# Fitting an antibody to a DUF4439 protein

The antibody covered a mostly helical surface of a DUF4439 domain-containing protein from Aeromicrobium, where small side chains lay among aromatic and charged ones. Every structure and binding outcome here was estimated by computation, and none was measured.

Target sequence: MTSTETLQDWLALEHEAVWLYPVIGARYGALAERARRSYDDHGTVRDGLLTRLHQLKVEPVPPALSYDVGRVRTKGRAVAAARQLERDIAAVCLTLVGDSTDELRTYATRGLRRAALAELAWDGRPDAFPGLP

Starting antibody Fv: VH: DVQLQESGPSLVKPSQTLSLTCSVTGDSITSDYWSWIRKFPGNRLEYMGYVFSEELPFYNPSLKSRISITRDTSKNQYYLDLNSVTTEDTATYYCANHLLTYWGQGTLVTVSA VL: DIVLTQSPATLSVTPGNSVSLSCRASQSIENDLHWYQQKSHESPRLLIKAASTRVSGIPSRFSGSGSGTDFTLSINSVETEDFGMYFCQQDYTVPYTFGGGTKLEIK

The two are predicted to dock like this:
Amino acid sequence: MTSTETLQDWLALEHEAVWLYPVIGARYGALAERARRSYDDHGTVRDGLLTRLHQLKVEPVPPALSYDVGRVRTKGRAVAAARQLERDIAAVCLTLVGDSTDELRTYATRGLRRAALAELAWDGRPDAFPGLP
Amino acid sequence: DVQLQESGPSLVKPSQTLSLTCSVTGDSITSDYWSWIRKFPGNRLEYMGYVFSEELPFYNPSLKSRISITRDTSKNQYYLDLNSVTTEDTATYYCANHLLTYWGQGTLVTVSA
Amino acid sequence: DIVLTQSPATLSVTPGNSVSLSCRASQSIENDLHWYQQKSHESPRLLIKAASTRVSGIPSRFSGSGSGTDFTLSINSVETEDFGMYFCQQDYTVPYTFGGGTKLEIK
Repeated sequence: MTSTETLQDWLALEHEAVWLYPVIGARYGALAERARRSYDDHGTVRDGLLTRLHQLKVEPVPPALSYDVGRVRTKGRAVAAARQLERDIAAVCLTLVGDSTDELRTYATRGLRRAALAELAWDGRPDAFPGLP
Repeated sequence: DVQLQESGPSLVKPSQTLSLTCSVTGDSITSDYWSWIRKFPGNRLEYMGYVFSEELPFYNPSLKSRISITRDTSKNQYYLDLNSVTTEDTATYYCANHLLTYWGQGTLVTVSA
Repeated sequence: DIVLTQSPATLSVTPGNSVSLSCRASQSIENDLHWYQQKSHESPRLLIKAASTRVSGIPSRFSGSGSGTDFTLSINSVETEDFGMYFCQQDYTVPYTFGGGTKLEIK
């Protein structure tokens, strides 16, 4: 798998995040602020990936036509879905770290750290996000 | 300090579209979900929906086919359009942030022939 | 939809006395219940969030309790400025819903 293919896989997951988190925040008020923060973070990452793919003259993968809302049908399922998505993003970032060097590796390492912290934030504990900006 | 202010007509005829504007100051409209709530005569409150981005609104299922909530980031405003109104849509309409901690002052809209 | 039933509909009290307002949910909403005050010609004002957390700036005579389906707003030593409508609201799941309100009035 090339690093370009891995960037596209990462972008696909970021598109899913940009859909998932607003849906969680709107459905479950207790999760709204956490979901907004995750949405903002992933929106920034998505935009960065789009810029990189355009610079590589690669057509970015679009968002899916639809996503499965059953994953967010209950508050507990919504939290589990967020955690799993962050795990999936961390896995893609780890692959990119292994397949890249220099600035792209640094970029992927930052993505891996961000996804790991986001997974912790969504582990369901009341203070799951201590001290992060 | 976040402030919200509703504006629009106070009288709308049945079958027309009720259109309201919420002007937000003290925060960027891109920083939150922005809601519409209405209070009927008799003090019943109804959450109508929110907008987060043009592609991610939420509408109360009771209003789904009639309601549209949109925003304009350049004006820092968001909007309510409620189609095909009846006298049962007579209410005071409020804009608010998502957690309902900041509310506008409310605007009474009467639907009458 | 989650129905919130508030009781009593009207509560008459002499200033200085204490009162309790009830909100009952049609299913468990954990602690995702919020209390608002609305005075005549004003917007709703958030008093208590998450069943028991008083919002900054709200007098300590207001307190909230309960979880699951049964919730109470308590006002110790009611003051004349406290008269008005009180609403509970849930954000456990969409659509968010409000109770029918309790009117607190001078006896």

HC and LC mark the antibody's heavy and light chains, numbered sequentially along each chain. Each design was built on and compared with the parent sequence, the best found up to that point.

## Design 1: HC Tyr33 to Ile, LC Asp32 to Gln, LC Thr93 to Trp

This mutant's predicted binding was greatly diminished. In the parent, HC Tyr33 (CDR-H1) rested on target Gly25, LC Asp32 (CDR-L1) formed a salt bridge with target Lys75, and LC Thr93 (CDR-L3) lay against target Tyr28. The mutant could not be placed reliably, so lost charge, lost ring and added bulk all remained possible causes.

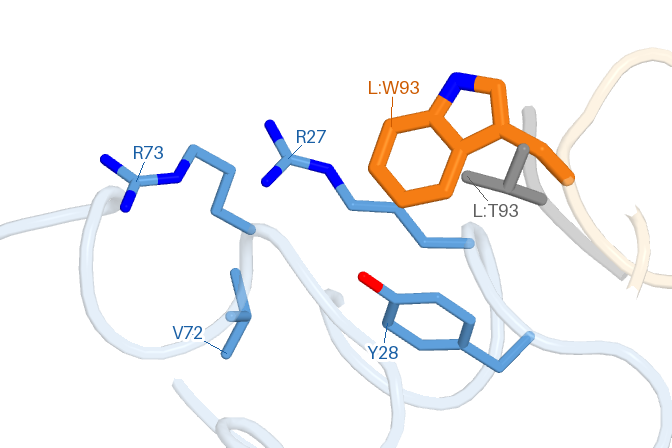
LC Thr93 to Trp near target Arg27 and Tyr28, with the old side chain gray, the new one orange and the target blue. Dashes in these pictures mark polar contacts in a single prediction; the text follows the consensus of the predictions, so the two can differ.

## Design 2: HC Tyr33 to Val, LC Val94 to Tyr

According to the model, these mutations likely left binding unchanged. HC Val33 left target Gly25 and only grazed Arg36. LC Tyr94 (CDR-L3) lost valine's packing on target Arg27 but kept the backbone hydrogen bond. New packing by HC Phe52 and Phe58 may have compensated. The parent stayed.

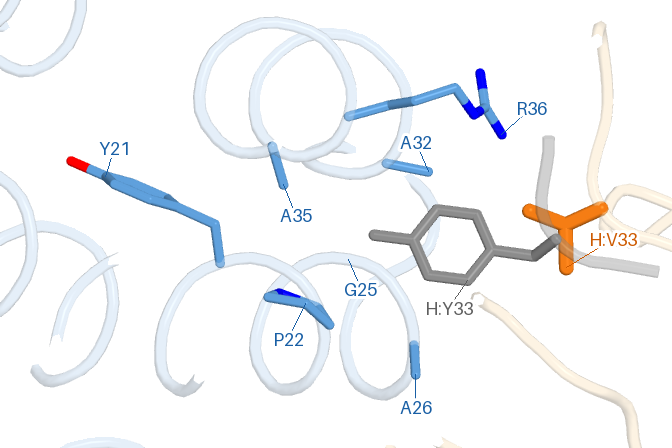
HC Tyr33 to Val near target Gly25 and Arg36.

## Design 3: HC Tyr33 to Ser, LC Tyr96 to Thr

With these mutations, the antibody was predicted to grip far worse. Small polar groups replaced the ring on target Gly25 and a CDR-L3 ring that skimmed target Gly25 through Gly29. No dependable pose emerged, but removing both rings plausibly left that surface poorly covered.

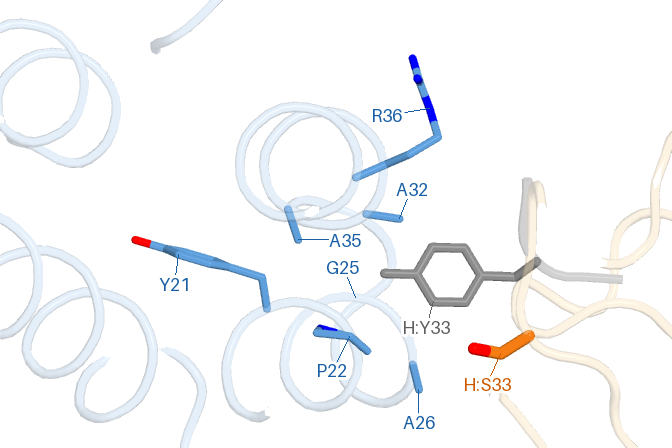
HC Tyr33 to Ser near target Pro22, Gly25 and Ala26.

## Design 4: HC Phe52 to Tyr, LC Val94 to Ser

Against the parent, computed binding was about equivalent, and neither mutation was kept. The ring at HC 52 (CDR-H2) stayed on target Tyr39 while trading Pro22 for Arg36. LC Ser94 lost packing on target Arg27 yet retained the backbone bond, suggesting that the main chain mattered more there.

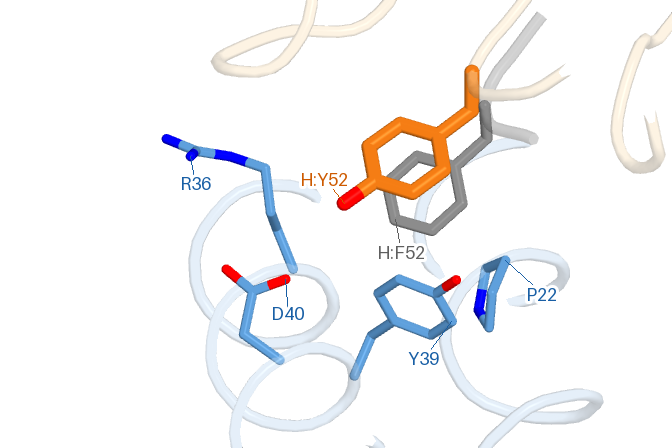
HC Phe52 to Tyr near target Pro22, Arg36 and Tyr39.

## Design 5: HC Ser31 to Thr, HC Leu99 to Gln, LC Asp91 to Asn

This mutant's predicted binding was enhanced, and it became the parent. HC Thr31 (CDR-H1) still brushed target Arg36, and HC Gln99 (CDR-H3) brushed target Ala32 as well as Gly29. LC Asn91 (CDR-L3) kept its packing and backbone bond with target Gly29, while HC Tyr33 gained a hydrogen bond to the target Pro22 backbone. Neutral amides may have suited this uncharged patch, though no mutation was isolated.

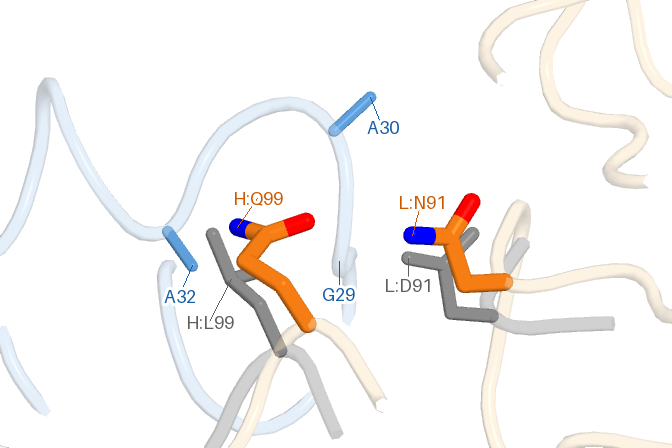
LC Asp91 to Asn and HC Leu99 to Gln near target Gly29 and Ala32.

## Design 6: HC Tyr50 to Arg, HC Phe52 to Met

The model indicated that this pair likely diminished binding. HC Arg50 (CDR-H2) kept tyrosine's packing and hydrogen bond at target Ala26 and added a bond to the Gly25 backbone. HC Met52 held target Tyr39 but lost Pro22. The lost ring, or a charge beside nonpolar surface, may have outweighed the extra bonding.

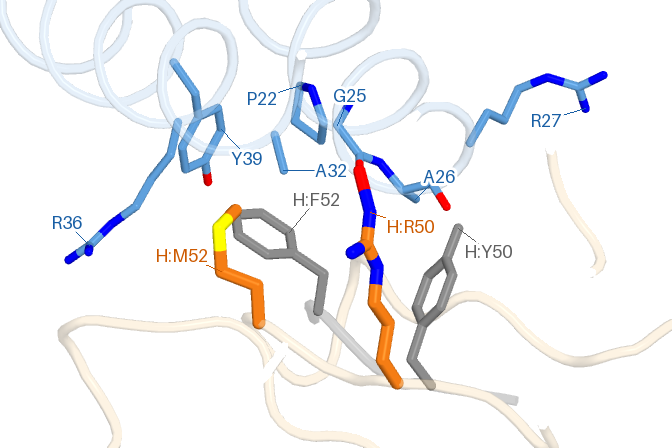
HC Tyr50 to Arg and HC Phe52 to Met near target Pro22, Gly25, Ala26 and Tyr39.

## Design 7: HC Phe52 to Ile, LC Asn91 to Ser

With these changes, the modelled grip was far worse. The parent residues had covered target Pro22, Tyr39 and Gly29, but the mutant's placement was too uncertain to interpret. Branched isoleucine may have been a poor substitute for a flat ring.

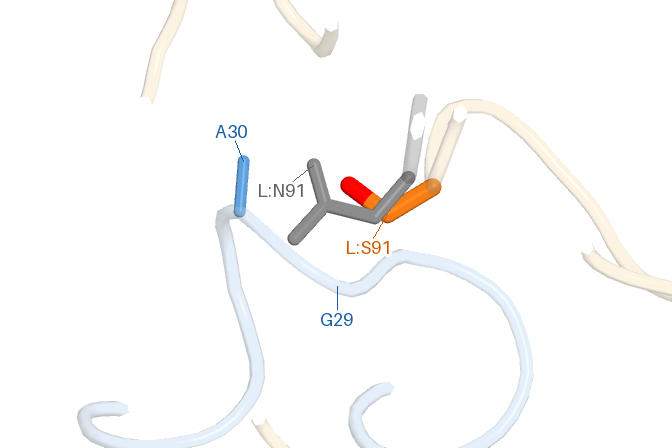
LC Asn91 to Ser near target Gly29 and Ala30.

## Design 8: HC Tyr50 to Val, LC Thr93 to Val

Relative to the parent, predicted binding was stronger, and both mutations were carried forward. HC Val50 gave up a hydrogen bond and only grazed target Ala26. LC Val93 kept the packing on target Tyr28, with a methyl replacing threonine's hydroxyl. That might have suited the aromatic ring, but the contacts did not explain the gain.

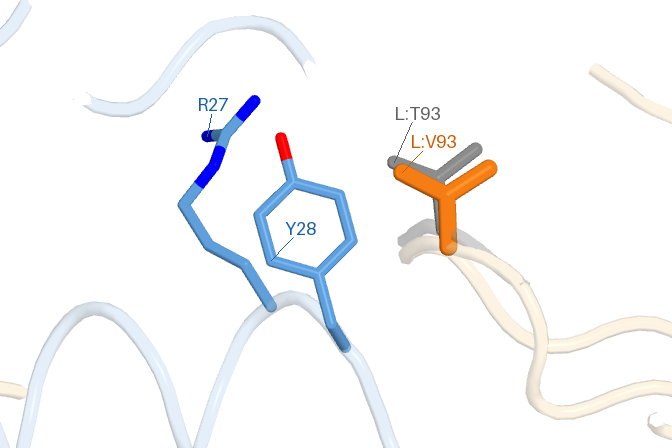
LC Thr93 to Val near target Arg27 and Tyr28.

## Design 9: HC Thr31 to Ser, HC Val50 to Tyr, LC Tyr96 to Trp

This mutant's computed binding was sharply diminished. HC Ser31 kept a backbone bond to target Arg36, and HC Tyr50 packed on target Ala26 again. LC Trp96 lost tyrosine's hydrogen bonds to the target Ala26 and Gly29 backbone, and LC Val94 lost its bond to target Arg27. Both HC mutations restored starting residues, so the bulky tryptophan was the likeliest cause.

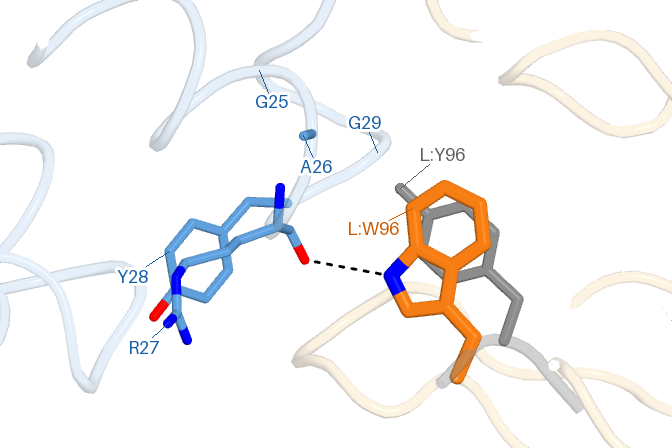
LC Tyr96 to Trp near target Ala26, Arg27 and Gly29.

## Design 10: HC Tyr33 to Phe, HC Leu56 to Gln

By the model's estimate, this pair likely enhanced binding, giving a new parent. HC Phe33 still covered target Pro22, Gly25 and Ala26, without the hydrogen bond to Pro22. HC Gln56 (CDR-H2) exchanged packing on target Pro22 and Val23 for light contact with Trp19 and Val23. LC Tyr96 also lost its bond to target Ala26, so the contacts left the improvement unexplained.

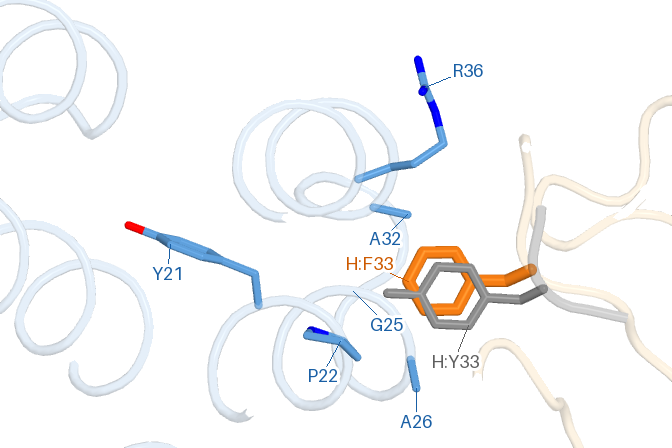
HC Tyr33 to Phe near target Pro22, Gly25 and Ala26.

## Design 11: HC Thr31 to Ile, HC Phe33 to Leu

With this pair, the antibody was expected to grip far worse. HC Ile31 preserved the backbone bond to target Arg36. HC Leu33, however, only skimmed target Gly25 and Ala26, and HC His98 (CDR-H3) stopped packing on target Ala26. Leucine probably covered these small residues less well than a ring.

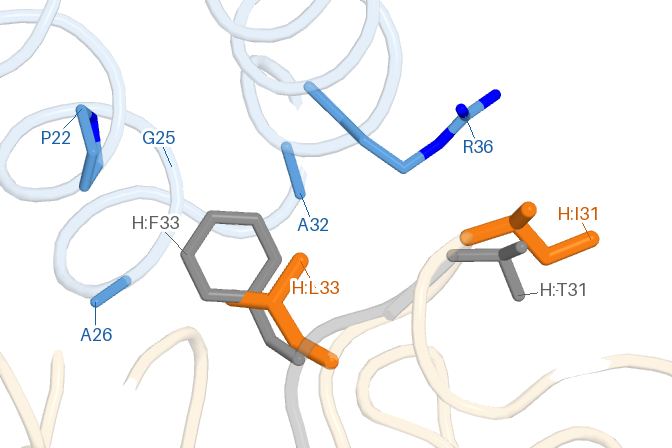
HC Phe33 to Leu and HC Thr31 to Ile near target Gly25, Ala26 and Arg36.

## Design 12: LC Glu30 to Asn, LC Asp32 to Gln, LC Asn91 to Leu

Compared with the parent, predicted binding was much weaker, with no trustworthy pose. Both CDR-L1 acids had formed salt bridges with target Lys75, which neutral amides could not reproduce. Placing leucine beside target Gly29 may also have contributed.

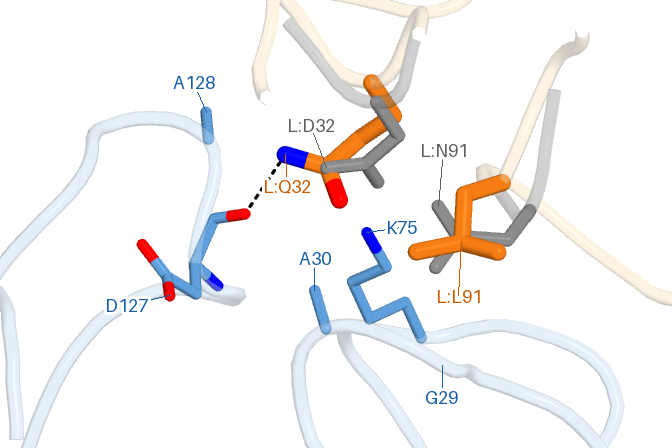
LC Asn91 to Leu and LC Asp32 to Gln near target Gly29 and Lys75.

## Design 13: HC Phe33 to Tyr, HC Gln99 to Gly

This mutant's modelled binding was diminished. HC Tyr33 kept the ring's packing and regained its bond to target Pro22, while LC Tyr96 regained its bond to target Ala26. HC Gly99 lost glutamine's hydrogen bond to the target Gly29 backbone and may have loosened CDR-H3. The restored bonds apparently did not compensate.

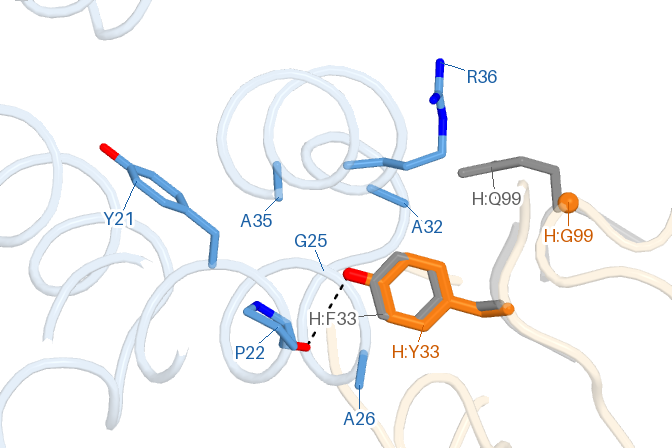
HC Phe33 to Tyr and HC Gln99 to Gly, with target Pro22, Gly25 and Ala26.

## Design 14: HC Phe33 to Ile, LC Asp32 to Val, LC Asn91 to Leu

The model suggested that these mutations greatly diminished binding. HC Ile33 left target Pro22, Gly25 and Ala26, merely brushing Ala32 and Arg36. LC Val32 lost the salt bridge to target Lys75, and LC Leu91 kept its backbone bond to target Gly29 but not its packing. Any of these losses could have contributed.

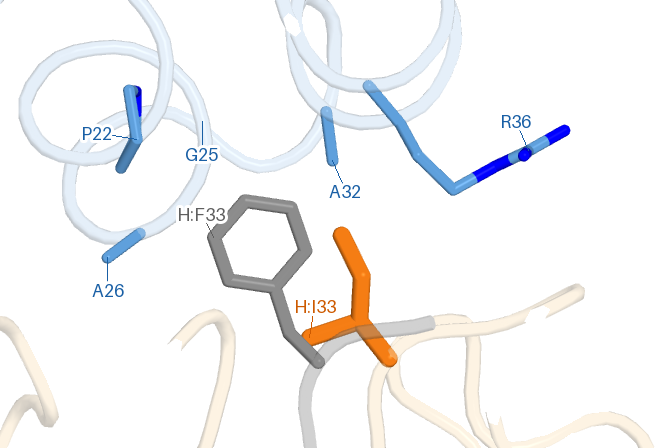
HC Phe33 to Ile near target Gly25, Ala26, Ala32 and Arg36.

## Design 15: LC Tyr92 to Phe, LC Val94 to Pro, LC Tyr96 to Phe

With these CDR-L3 mutations, the predicted grip was worse. LC Phe92 still packed on target Lys75. LC Pro94, lacking a backbone NH, lost the hydrogen bond to target Arg27. LC Phe96 packed on target Arg27 but had no hydroxyl to bond with Gly29. Packing apparently could not replace those bonds.

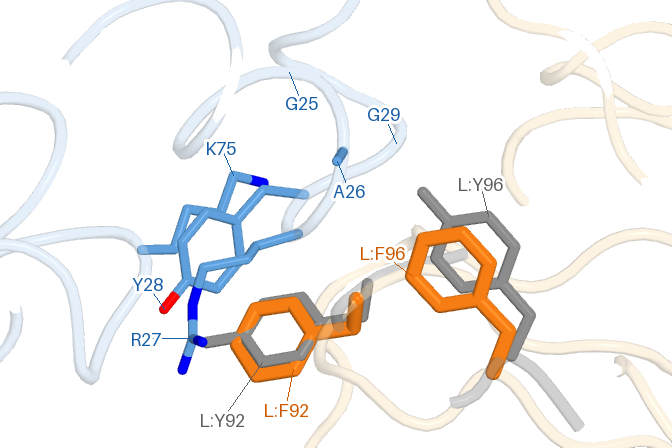
LC Tyr96 to Phe and LC Tyr92 to Phe near target Arg27, Gly29 and Lys75.

## Design 16: HC Thr30 to Ser, HC Asp32 to Asn, HC Gln56 to Ile

Against the parent, computed binding was stronger, and all three mutations were kept. In CDR-H1, HC 30 made no lasting contact before or after, while HC Asn32 packed on target Arg36, which aspartate had only grazed. HC Ile56 restored hydrophobic packing on target Pro22 and Val23. These gains plausibly outweighed the lost hydrogen bonds from HC Thr31 to target Arg36 and HC Gln99 to target Gly29.

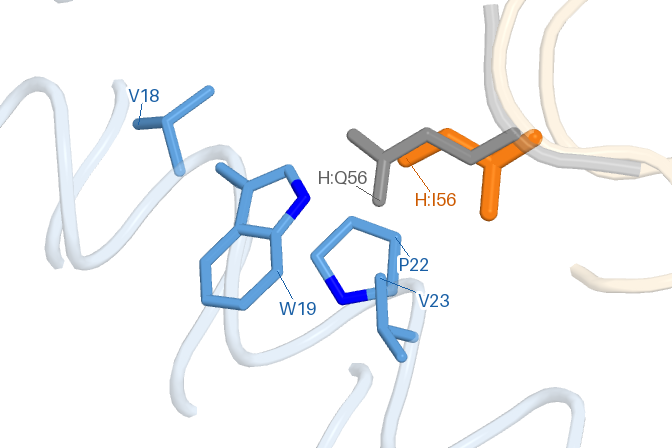
HC Gln56 to Ile near target Pro22 and Val23.

## The resulting antibody

Design 16 was the best overall, with a confidently modelled interface and far better predicted binding than the start. It combined HC Ser30, Thr31, Asn32, Phe33, Val50, Ile56 and Gln99 with LC Asn91 and Val93.

Its sequence: VH: DVQLQESGPSLVKPSQTLSLTCSVTGDSISTNFWSWIRKFPGNRLEYMGVVFSEEIPFYNPSLKSRISITRDTSKNQYYLDLNSVTTEDTATYYCANHQLTYWGQGTLVTVSA VL: DIVLTQSPATLSVTPGNSVSLSCRASQSIENDLHWYQQKSHESPRLLIKAASTRVSGIPSRFSGSGSGTDFTLSINSVETEDFGMYFCQQNYVVPYTFGGGTKLEIK

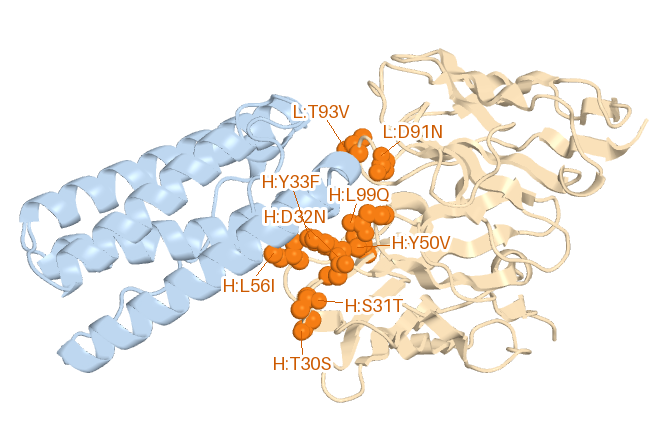
The whole final complex, with the target pale blue, the antibody pale orange and side chains differing from the start as orange spheres.

## What the predictions favored

Because mutations always came in groups, these preferences were inferences. The predictions favored rings at HC 33, over target Pro22, Gly25 and Ala26, and at HC 52, against target Pro22 and Tyr39. Around them, the best design placed compact hydrophobic residues at HC 50, HC 56 and LC 93, HC Asn32 on target Arg36, and HC His98 against the target Gly25 and Ala26 backbone.

They also favored acids at LC 30 and 32 for target Lys75, asparagine at LC 91 and tyrosine at LC 96 beside target Gly29, and a residue at LC 94 able to bond through its backbone to target Arg27.

The changes to avoid, each seen only in designs predicted to bind worse, were neutralizing LC Asp32, replacing LC Tyr96, putting proline at LC 94 or leucine at LC 91, and removing the HC 52 ring. Removing the HC 33 ring was tolerated only once, with valine.